# Nanobody side chains against a bacterial glutaredoxin, swap by swap

The target is a glutaredoxin from Actinomycetes, possibly one domain of a longer protein, and the binder is a nanobody.

Target sequence: MTSSPITGTTTATITLVVSSGCHFCRDAQDALEEIGHDFPIQVRSIDLRSREGLRLAQQFRASMSPLVLVDGQFLSAGRLPRGKLRAVLSARAAQARTAS

Starting nanobody: QVQLVESGGGLVQAGGSLRLSCAASGRLILIQAIGWFRQAPGKEREFVAAIFWIDGSTYYADSVKGRFTISRDNAKNTVYLQMNSLKPEDTAVYYCAAQLIYEESDDPEDYDYWGQGTQVTVSS

Here is the predicted structure of the unmutated complex.
Amino acid sequence: MTSSPITGTTTATITLVVSSGCHFCRDAQDALEEIGHDFPIQVRSIDLRSREGLRLAQQFRASMSPLVLVDGQFLSAGRLPRGKLRAVLSARAAQARTAS
Amino acid sequence: QVQLVESGGGLVQAGGSLRLSCAASGRLILIQAIGWFRQAPGKEREFVAAIFWIDGSTYYADSVKGRFTISRDNAKNTVYLQMNSLKPEDTAVYYCAAQLIYEESDDPEDYDYWGQGTQVTVSS
Repeated sequence: MTSSPITGTTTATITLVVSSGCHFCRDAQDALEEIGHDFPIQVRSIDLRSREGLRLAQQFRASMSPLVLVDGQFLSAGRLPRGKLRAVLSARAAQARTAS
Repeated sequence: QVQLVESGGGLVQAGGSLRLSCAASGRLILIQAIGWFRQAPGKEREFVAAIFWIDGSTYYADSVKGRFTISRDNAKNTVYLQMNSLKPEDTAVYYCAAQLIYEESDDPEDYDYWGQGTQVTVSS
């Protein structure tokens, strides 16, 4: 376990709903490893066939894997958008600083 | 992409204690759980214990409940199996394994990466 790269922020939970044979799931894992060096994140990987995975895919009408959530809010379905994720995490960190 | 290295095996007398370590390296942010399995000669690999990353919950096979404790070092990427009150029946090669997709499972097929194993021998 390493210290947070950005002081004053809490760890964001990234939920990754994956399926077998998922072409973009490895790319998503690569992206999360890279981004995790810069932002405090915790990754929760759920099988699409599980009760929770099915519920989330239905809730967000996800037609492609992986489904990616940040703190329970929809980010993407399919290839993980690195720039969008970094922007969301940066905005989250900025909001935490102003709210305190 | 995850590497697991077990250590701490050896020879111990019945009633003794031993602590196994599983050091994880590589793409650690993706790990959902670390489990321990064991395999005695001529037998199938069997589940021993697991610890889940996100909430720290633990699960044990009935044969080891009350004697074995699985734990995780908060500062390190290492999982321990503390084995107390050891019996000759505990003799086996012990493997640690990593799960990259969350699932409460004692099935080896649900674990994605495996260590090479460490021998534990309990003499009478």

All structures and outcomes here come from a computational model, not from measurement; treat them as likely but unverified. Residue numbers simply count along each chain as shown, not by an antibody scheme.

## CDR1 on the helix and strand, with its CDR2 and CDR3 neighbours

The first design pairs p.Ile29Val in CDR1 with p.Tyr102Trp in CDR3. Ile29 sits against the target's Glu33, Ile41 and Val43. Tyr102 pairs through its backbone with the backbone of the target's Ser45.

The binder is predicted to be looser than the starting design, which remains the working design. The model doesn't settle on a pose for either new side chain. Valine is slightly smaller than isoleucine, so it may fill the greasy patch less well, but the tryptophan could matter just as much.

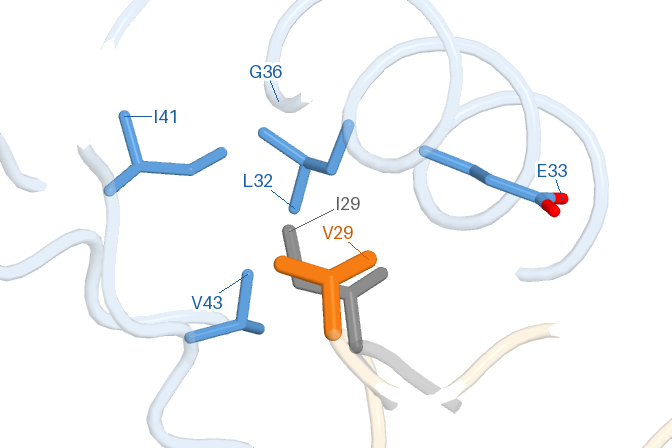
Close-up of p.Ile29Val near the target's Leu32, Glu33, Gly36, Ile41 and Val43, with the old side chain in gray, the new one in orange and target residues in blue. Here and below, any dashes link polar atoms that lie close in one sampled model; the description keeps to bonds found in a majority of the models.

Next come p.Leu30Thr in CDR1 and p.Ile54Arg in CDR2. Leu30 rests on the target's Gln29, while Ile54 lies over Gln42 and Arg44 of a target strand.

Carrying p.Leu30Thr and p.Ile54Arg, the complex is modelled as less stable than the working design, so neither swap is kept. Neither new contact can be read with confidence. One plausible problem is charge: Arg54 would arrive close to the target's own Arg44.

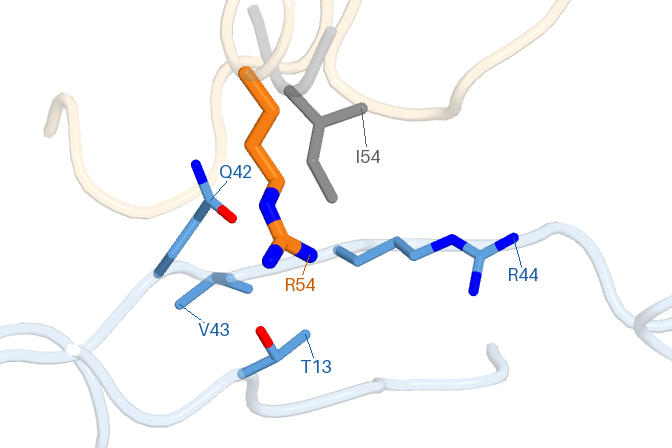
Close-up of p.Ile54Arg, laid onto the earlier design's pose, with the target's Thr13, Gln42, Val43 and Arg44.

The following design combines p.Arg27Tyr with p.Ile29Leu, both in CDR1. Arg27 forms salt bridges with the target's Asp30 and Glu33, and its side chain hydrogen-bonds to the backbone of Gln29. Ile29 has the greasy contacts already described.

With this pair, binding is predicted to get weaker, and the working design is unchanged. The new side chains have no dependable placement. Tyrosine has no positive charge to offer two acidic residues, which probably hurts; what leucine does at 29 can't be told from this pair.

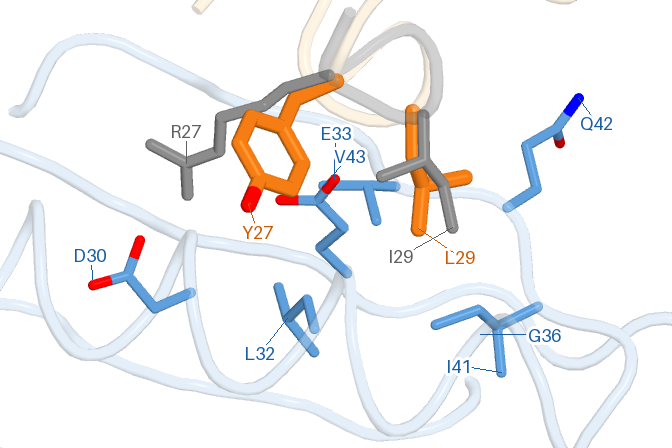
Close-up of p.Arg27Tyr and p.Ile29Leu, laid onto the earlier design's pose, with the target's Asp30, Leu32, Glu33, Gly36, Ile41, Gln42 and Val43.

Now p.Gly26Ser and p.Arg27Ser change two neighbours at the start of CDR1. Gly26 has no lasting contact with the target. Arg27 is the residue facing Asp30 and Glu33.

The model expects a looser binder than the working design, and both swaps are dropped. It gives no reliable pose for either serine. Serine is short and uncharged, so losing the arginine's salt bridges is the likeliest cost, though p.Gly26Ser isn't tested separately.

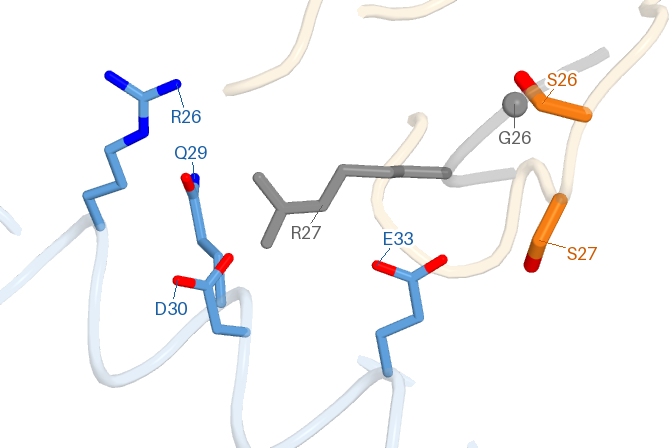
Close-up of p.Arg27Ser and p.Gly26Ser, laid onto the earlier design's pose, with the target's Arg26, Gln29, Asp30 and Glu33.

Another CDR1 pair is p.Leu30Gln with p.Gln32Asp. Leu30 touches the target's Gln29. The side chain of Gln32 hydrogen-bonds to the backbone of the target's Val43 and Ser45 and also lies against Arg44 and Ser45.

With p.Leu30Gln and p.Gln32Asp in place, the complex is computed to be less stable than the working design, which stands. The positions of the new side chains are uncertain. Aspartate is shorter than glutamine, so it may not reach both backbone partners.

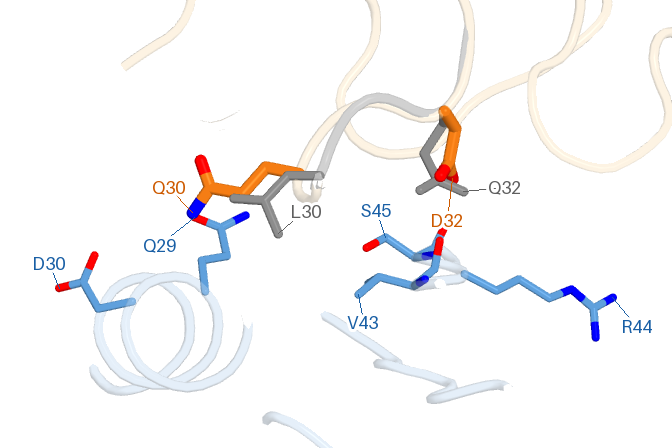
Close-up of p.Gln32Asp and p.Leu30Gln, laid onto the earlier design's pose, with the target's Gln29, Asp30, Val43, Arg44 and Ser45.

The next design returns to positions 29 and 102 with p.Ile29Ala and p.Tyr102Arg. As before, Ile29 covers Glu33, Ile41 and Val43 on the target, and Tyr102 makes the backbone pairing with Ser45.

Binding is predicted to get weaker, and the working design carries on as it was. No trustworthy contacts emerge for the replacements. Alanine leaves little hydrophobic surface to cover Ile41 and Val43, a likely loss, but the new arginine at 102 can't be cleared of blame.

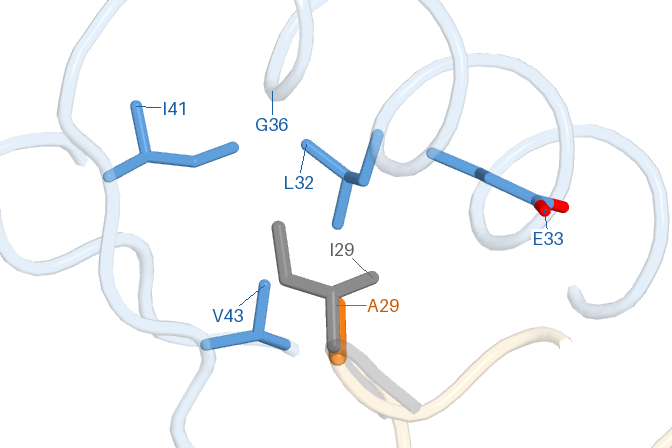
Close-up of p.Ile29Ala, laid onto the earlier design's pose, with the target's Leu32, Glu33, Gly36, Ile41 and Val43.

## CDR3 along the Ser45–Asp47 strand, and CDR1 position 29

Two CDR3 neighbours change together in p.Leu100Val and p.Ile101Val. Leu100 only grazes the target's Ser45. Ile101 has more to hold, lying against Val18 and Asp47.

This binder is predicted to be looser than the working design, so both originals stay. The valines have no settled pose. Valine at 101 is a little smaller than isoleucine and may cover Val18 less fully, though the pair doesn't show which swap matters.

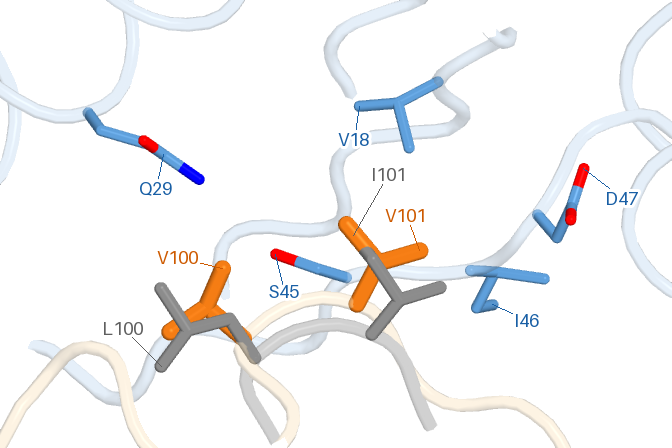
Close-up of p.Ile101Val and p.Leu100Val with the target's Val18, Gln29, Ser45, Ile46 and Asp47.

Here p.Ile29Leu comes back, this time with p.Asp110Ser far along CDR3. Ile29 still touches Glu33, Ile41 and Val43 on the target; Asp110 has no steady contact.

Carrying p.Ile29Leu and p.Asp110Ser, the complex is predicted to be more stable than the working design. Both swaps are carried forward. Leu29 keeps the old contacts and adds the target's Leu32, a sensible match of greasy side chains. Ser110 still touches nothing steadily, so its share is unknown.

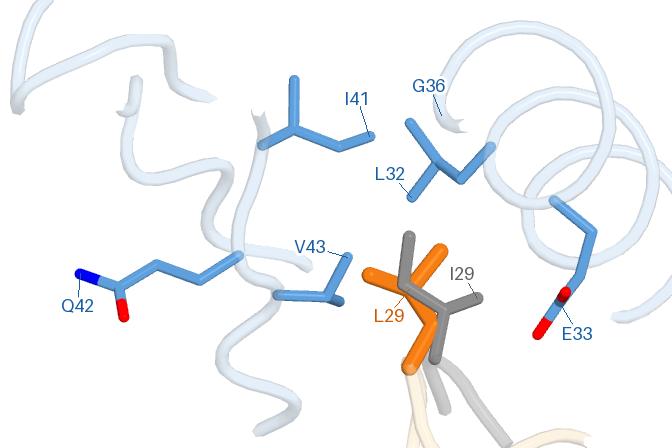
Close-up of p.Ile29Leu with the target's Leu32, Glu33, Gly36, Ile41, Gln42 and Val43.

In the middle of CDR3, p.Tyr102Leu and p.Glu103Lys come next. Tyr102 contributes its backbone pairing with the target's Ser45. Glu103 has no steady contact in the working design, although in the starting one it sits near Asp47, a residue of the same charge.

Binding is predicted to get much stronger, and the pair joins the working design. Leu102 keeps the backbone pairing, while Lys103 now lies against Asp47. Opposite charges there probably help, but the two swaps aren't separated. Leu30 loses its contact with the target's Val43 along the way.

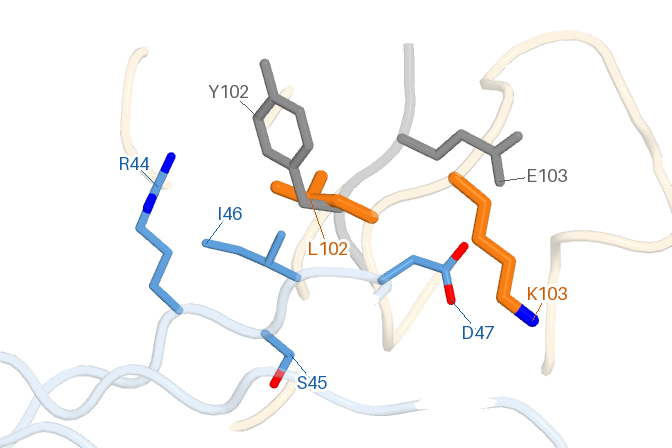
Close-up of p.Tyr102Leu and p.Glu103Lys with the target's Arg44, Ser45, Ile46 and Asp47.

## Polar and greasy anchors across the three loops

The next design puts p.Gln32His in CDR1 and p.Leu102Lys in CDR3. Gln32 holds the backbone of the target's Val43 and Ser45 through its side chain; Leu102 pairs with Ser45 through its backbone.

The binder is predicted to be much looser than the working design, and both swaps are discarded. Neither replacement is placed with confidence. Histidine has a different shape from glutamine and may not recover both hydrogen bonds, but the lysine is an equally open suspect.

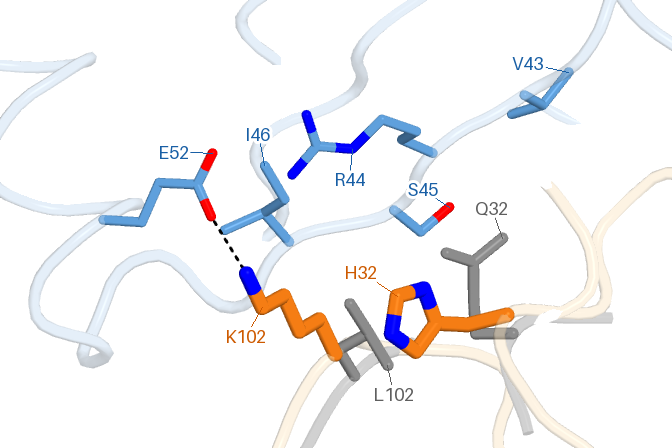
Close-up of p.Leu102Lys and p.Gln32His with the target's Val43, Arg44, Ser45, Ile46 and Glu52.

CDR2 and CDR3 change together in p.Ile54Thr and p.Ile101Asp. Ile54 covers the target's Arg44. Ile101 now touches Val18, Ser45, Ile46 and Asp47.

Carrying this pair, the complex is modelled as far less stable than the working design, which is kept. The new contacts are unresolved. Asp101 would bring a negative charge towards the target's Asp47 and give up hydrophobic cover, a likely double penalty.

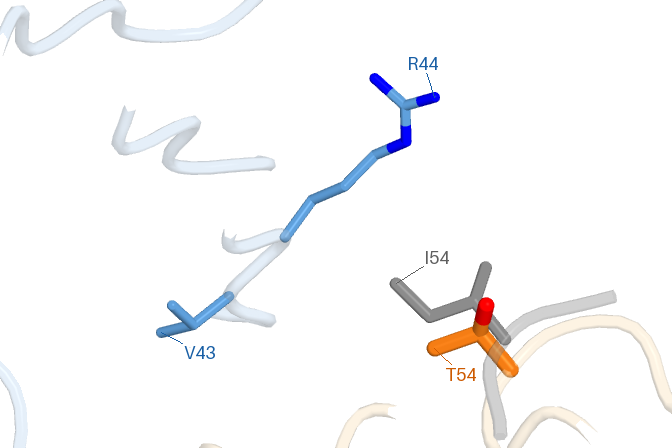
Close-up of p.Ile54Thr, laid onto the earlier design's pose, with the target's Val43 and Arg44.

Next, p.Gln32Arg is paired with p.Ile101Ser. The old residues are the glutamine that hydrogen-bonds to the backbone at Val43 and Ser45, and the isoleucine set against Val18, Ser45, Ile46 and Asp47.

Binding is expected to get much weaker, so the working design keeps both original residues. The model can't place the new side chains reliably. Serine offers almost none of isoleucine's greasy surface, which may explain part of the drop; Arg32 may contribute too.

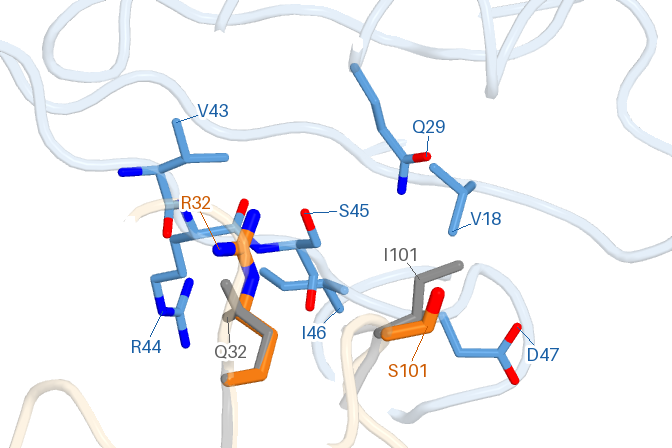
Close-up of p.Gln32Arg and p.Ile101Ser, laid onto the earlier design's pose, with the target's Val18, Gln29, Val43, Arg44, Ser45, Ile46 and Asp47.

The CDR3 pair p.Leu100Gln and p.Leu102Asn follows. Leu100 has only a marginal contact with the target's Ser45, and Leu102 pairs with that same residue through its backbone.

This binder is predicted to be much looser than the working design, and neither swap is adopted. No firm pose is available for Gln100 or Asn102. The old contacts are too few to explain so large a predicted loss.

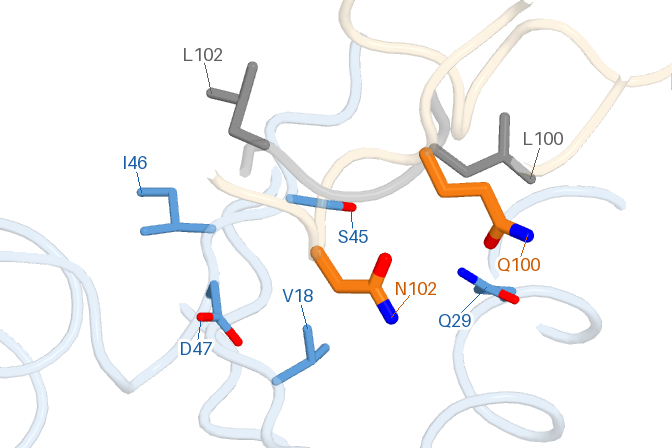
Close-up of p.Leu102Asn and p.Leu100Gln, laid onto the earlier design's pose, with the target's Val18, Gln29, Ser45, Ile46 and Asp47.

## Larger side chains in CDR1 and CDR2, and CDR3 beside Ser45

Two phenylalanines arrive with p.Leu29Phe and p.Ile54Phe. Leu29 lies against Leu32, Ile41 and Val43 on the target, and Ile54 against Arg44.

With both in place, the complex is predicted to be less stable than the working design, so they go no further. Yet the contacts grow: Phe29 also reaches Glu33, and Phe54 touches Thr13, Gln42 and Arg44. Meanwhile the binder's Arg27 loses its packing against Glu33 and ends up near the target's Arg26, a like charge. That may cost something, but the contacts don't settle the matter.

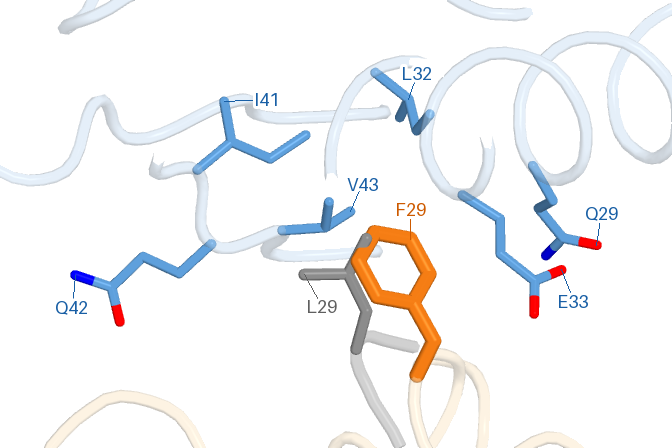
Close-up of p.Leu29Phe with the target's Gln29, Leu32, Glu33, Ile41, Gln42 and Val43.

The next design joins p.Leu30Trp to p.Leu102Gln. Leu30 touches only the target's Gln29, and Leu102 has its backbone pairing with Ser45.

The likely effect, as modelled, is that binding gets stronger, and both swaps enter the working design. Trp30 covers Gln29, Leu32, Glu33 and Val43 and hydrogen-bonds to Glu33. Gln102 pairs through its backbone with Ser45 and Asp47 and touches Ile46. The broad aromatic side chain probably helps, though Gln102 may share the credit. There is a price: Arg27 loses its salt bridge with Asp30 and its packing on Glu33, and Leu29 lets go of Leu32.

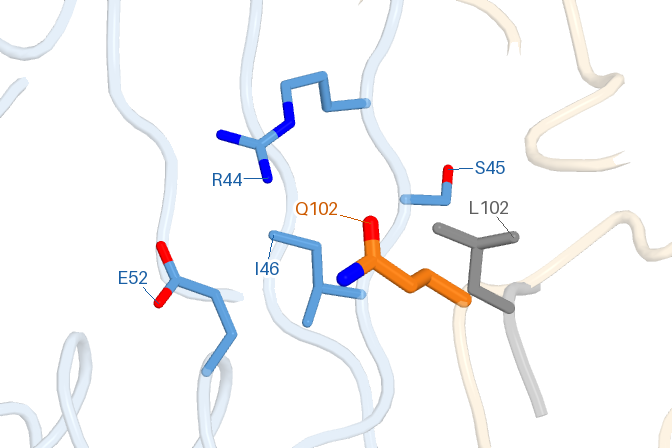
Close-up of p.Leu102Gln with the target's Arg44, Ser45, Ile46 and Glu52.

Then p.Gln32Asn is combined with p.Gln102Leu, which restores the earlier leucine. Gln32 still hydrogen-bonds to the backbone of the target's Val43 and Ser45; Gln102 has the contacts just described.

The binder is predicted to be much looser than the working design, which stays as it is. Asn32 makes only slight contact with Arg44, and the hydrogen bonds of Gln32 are gone, plausibly because asparagine is shorter. Leu102 keeps the pairing with Ser45 and the contact with Ile46 but loses the pairing with Asp47. The shares of the two swaps remain unknown.

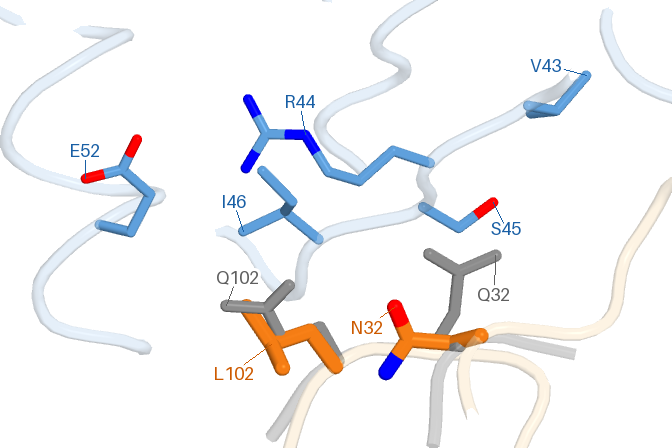
Close-up of p.Gln102Leu and p.Gln32Asn with the target's Val43, Arg44, Ser45, Ile46 and Glu52.

The best design overall is therefore the one that gained Trp30 and Gln102. Relative to the start it carries p.Ile29Leu, p.Leu30Trp, p.Tyr102Gln, p.Glu103Lys and p.Asp110Ser. It is predicted to bind far more tightly than the starting design, with moderate confidence in the modelled interface.

Best design: QVQLVESGGGLVQAGGSLRLSCAASGRLLWIQAIGWFRQAPGKEREFVAAIFWIDGSTYYADSVKGRFTISRDNAKNTVYLQMNSLKPEDTAVYYCAAQLIQKESDDPESYDYWGQGTQVTVSS

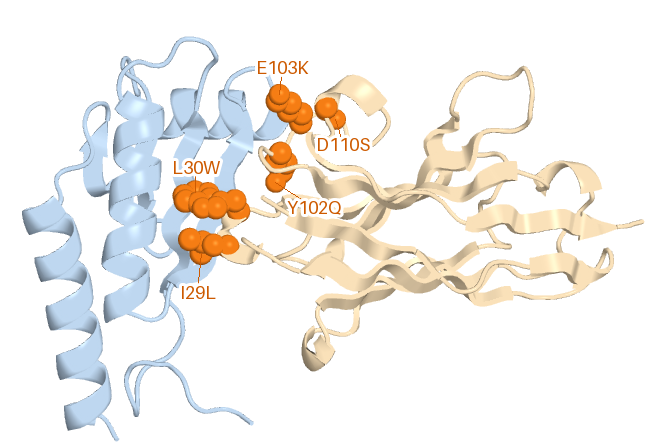
The whole final complex, with the target in pale blue, the binder in pale orange and the side chains that differ from the start as orange spheres.

## What this target wants from a binder

The predictions favor a CDR1 that is positive at 27, greasy at 29 and broad and aromatic at 30. Arg27 answers the target's acidic Glu33, and both uncharged replacements come out worse. At 29, leucine is in the best design, though it also appears in one losing pair beside p.Arg27Tyr; valine, alanine and phenylalanine appear only in losing pairs. Trp30 looks preferable to leucine, threonine or glutamine.

Keep Gln32. Aspartate, histidine, arginine and asparagine all appear in losing pairs, and its hold on the strand backbone is the likely reason. Isoleucine is also the safest choice at 54 and 101, where no replacement does better; at 101, avoid acidic or small polar side chains.

At 102, the backbone pairing with Ser45 survives with tyrosine, leucine or glutamine, and glutamine is in the best design. At 103, lysine probably suits Asp47 better than glutamate does, as charge would suggest.

All of this carries one caveat: every design changes two residues at once, so these are preferences drawn from pairs, not proven effects of single swaps.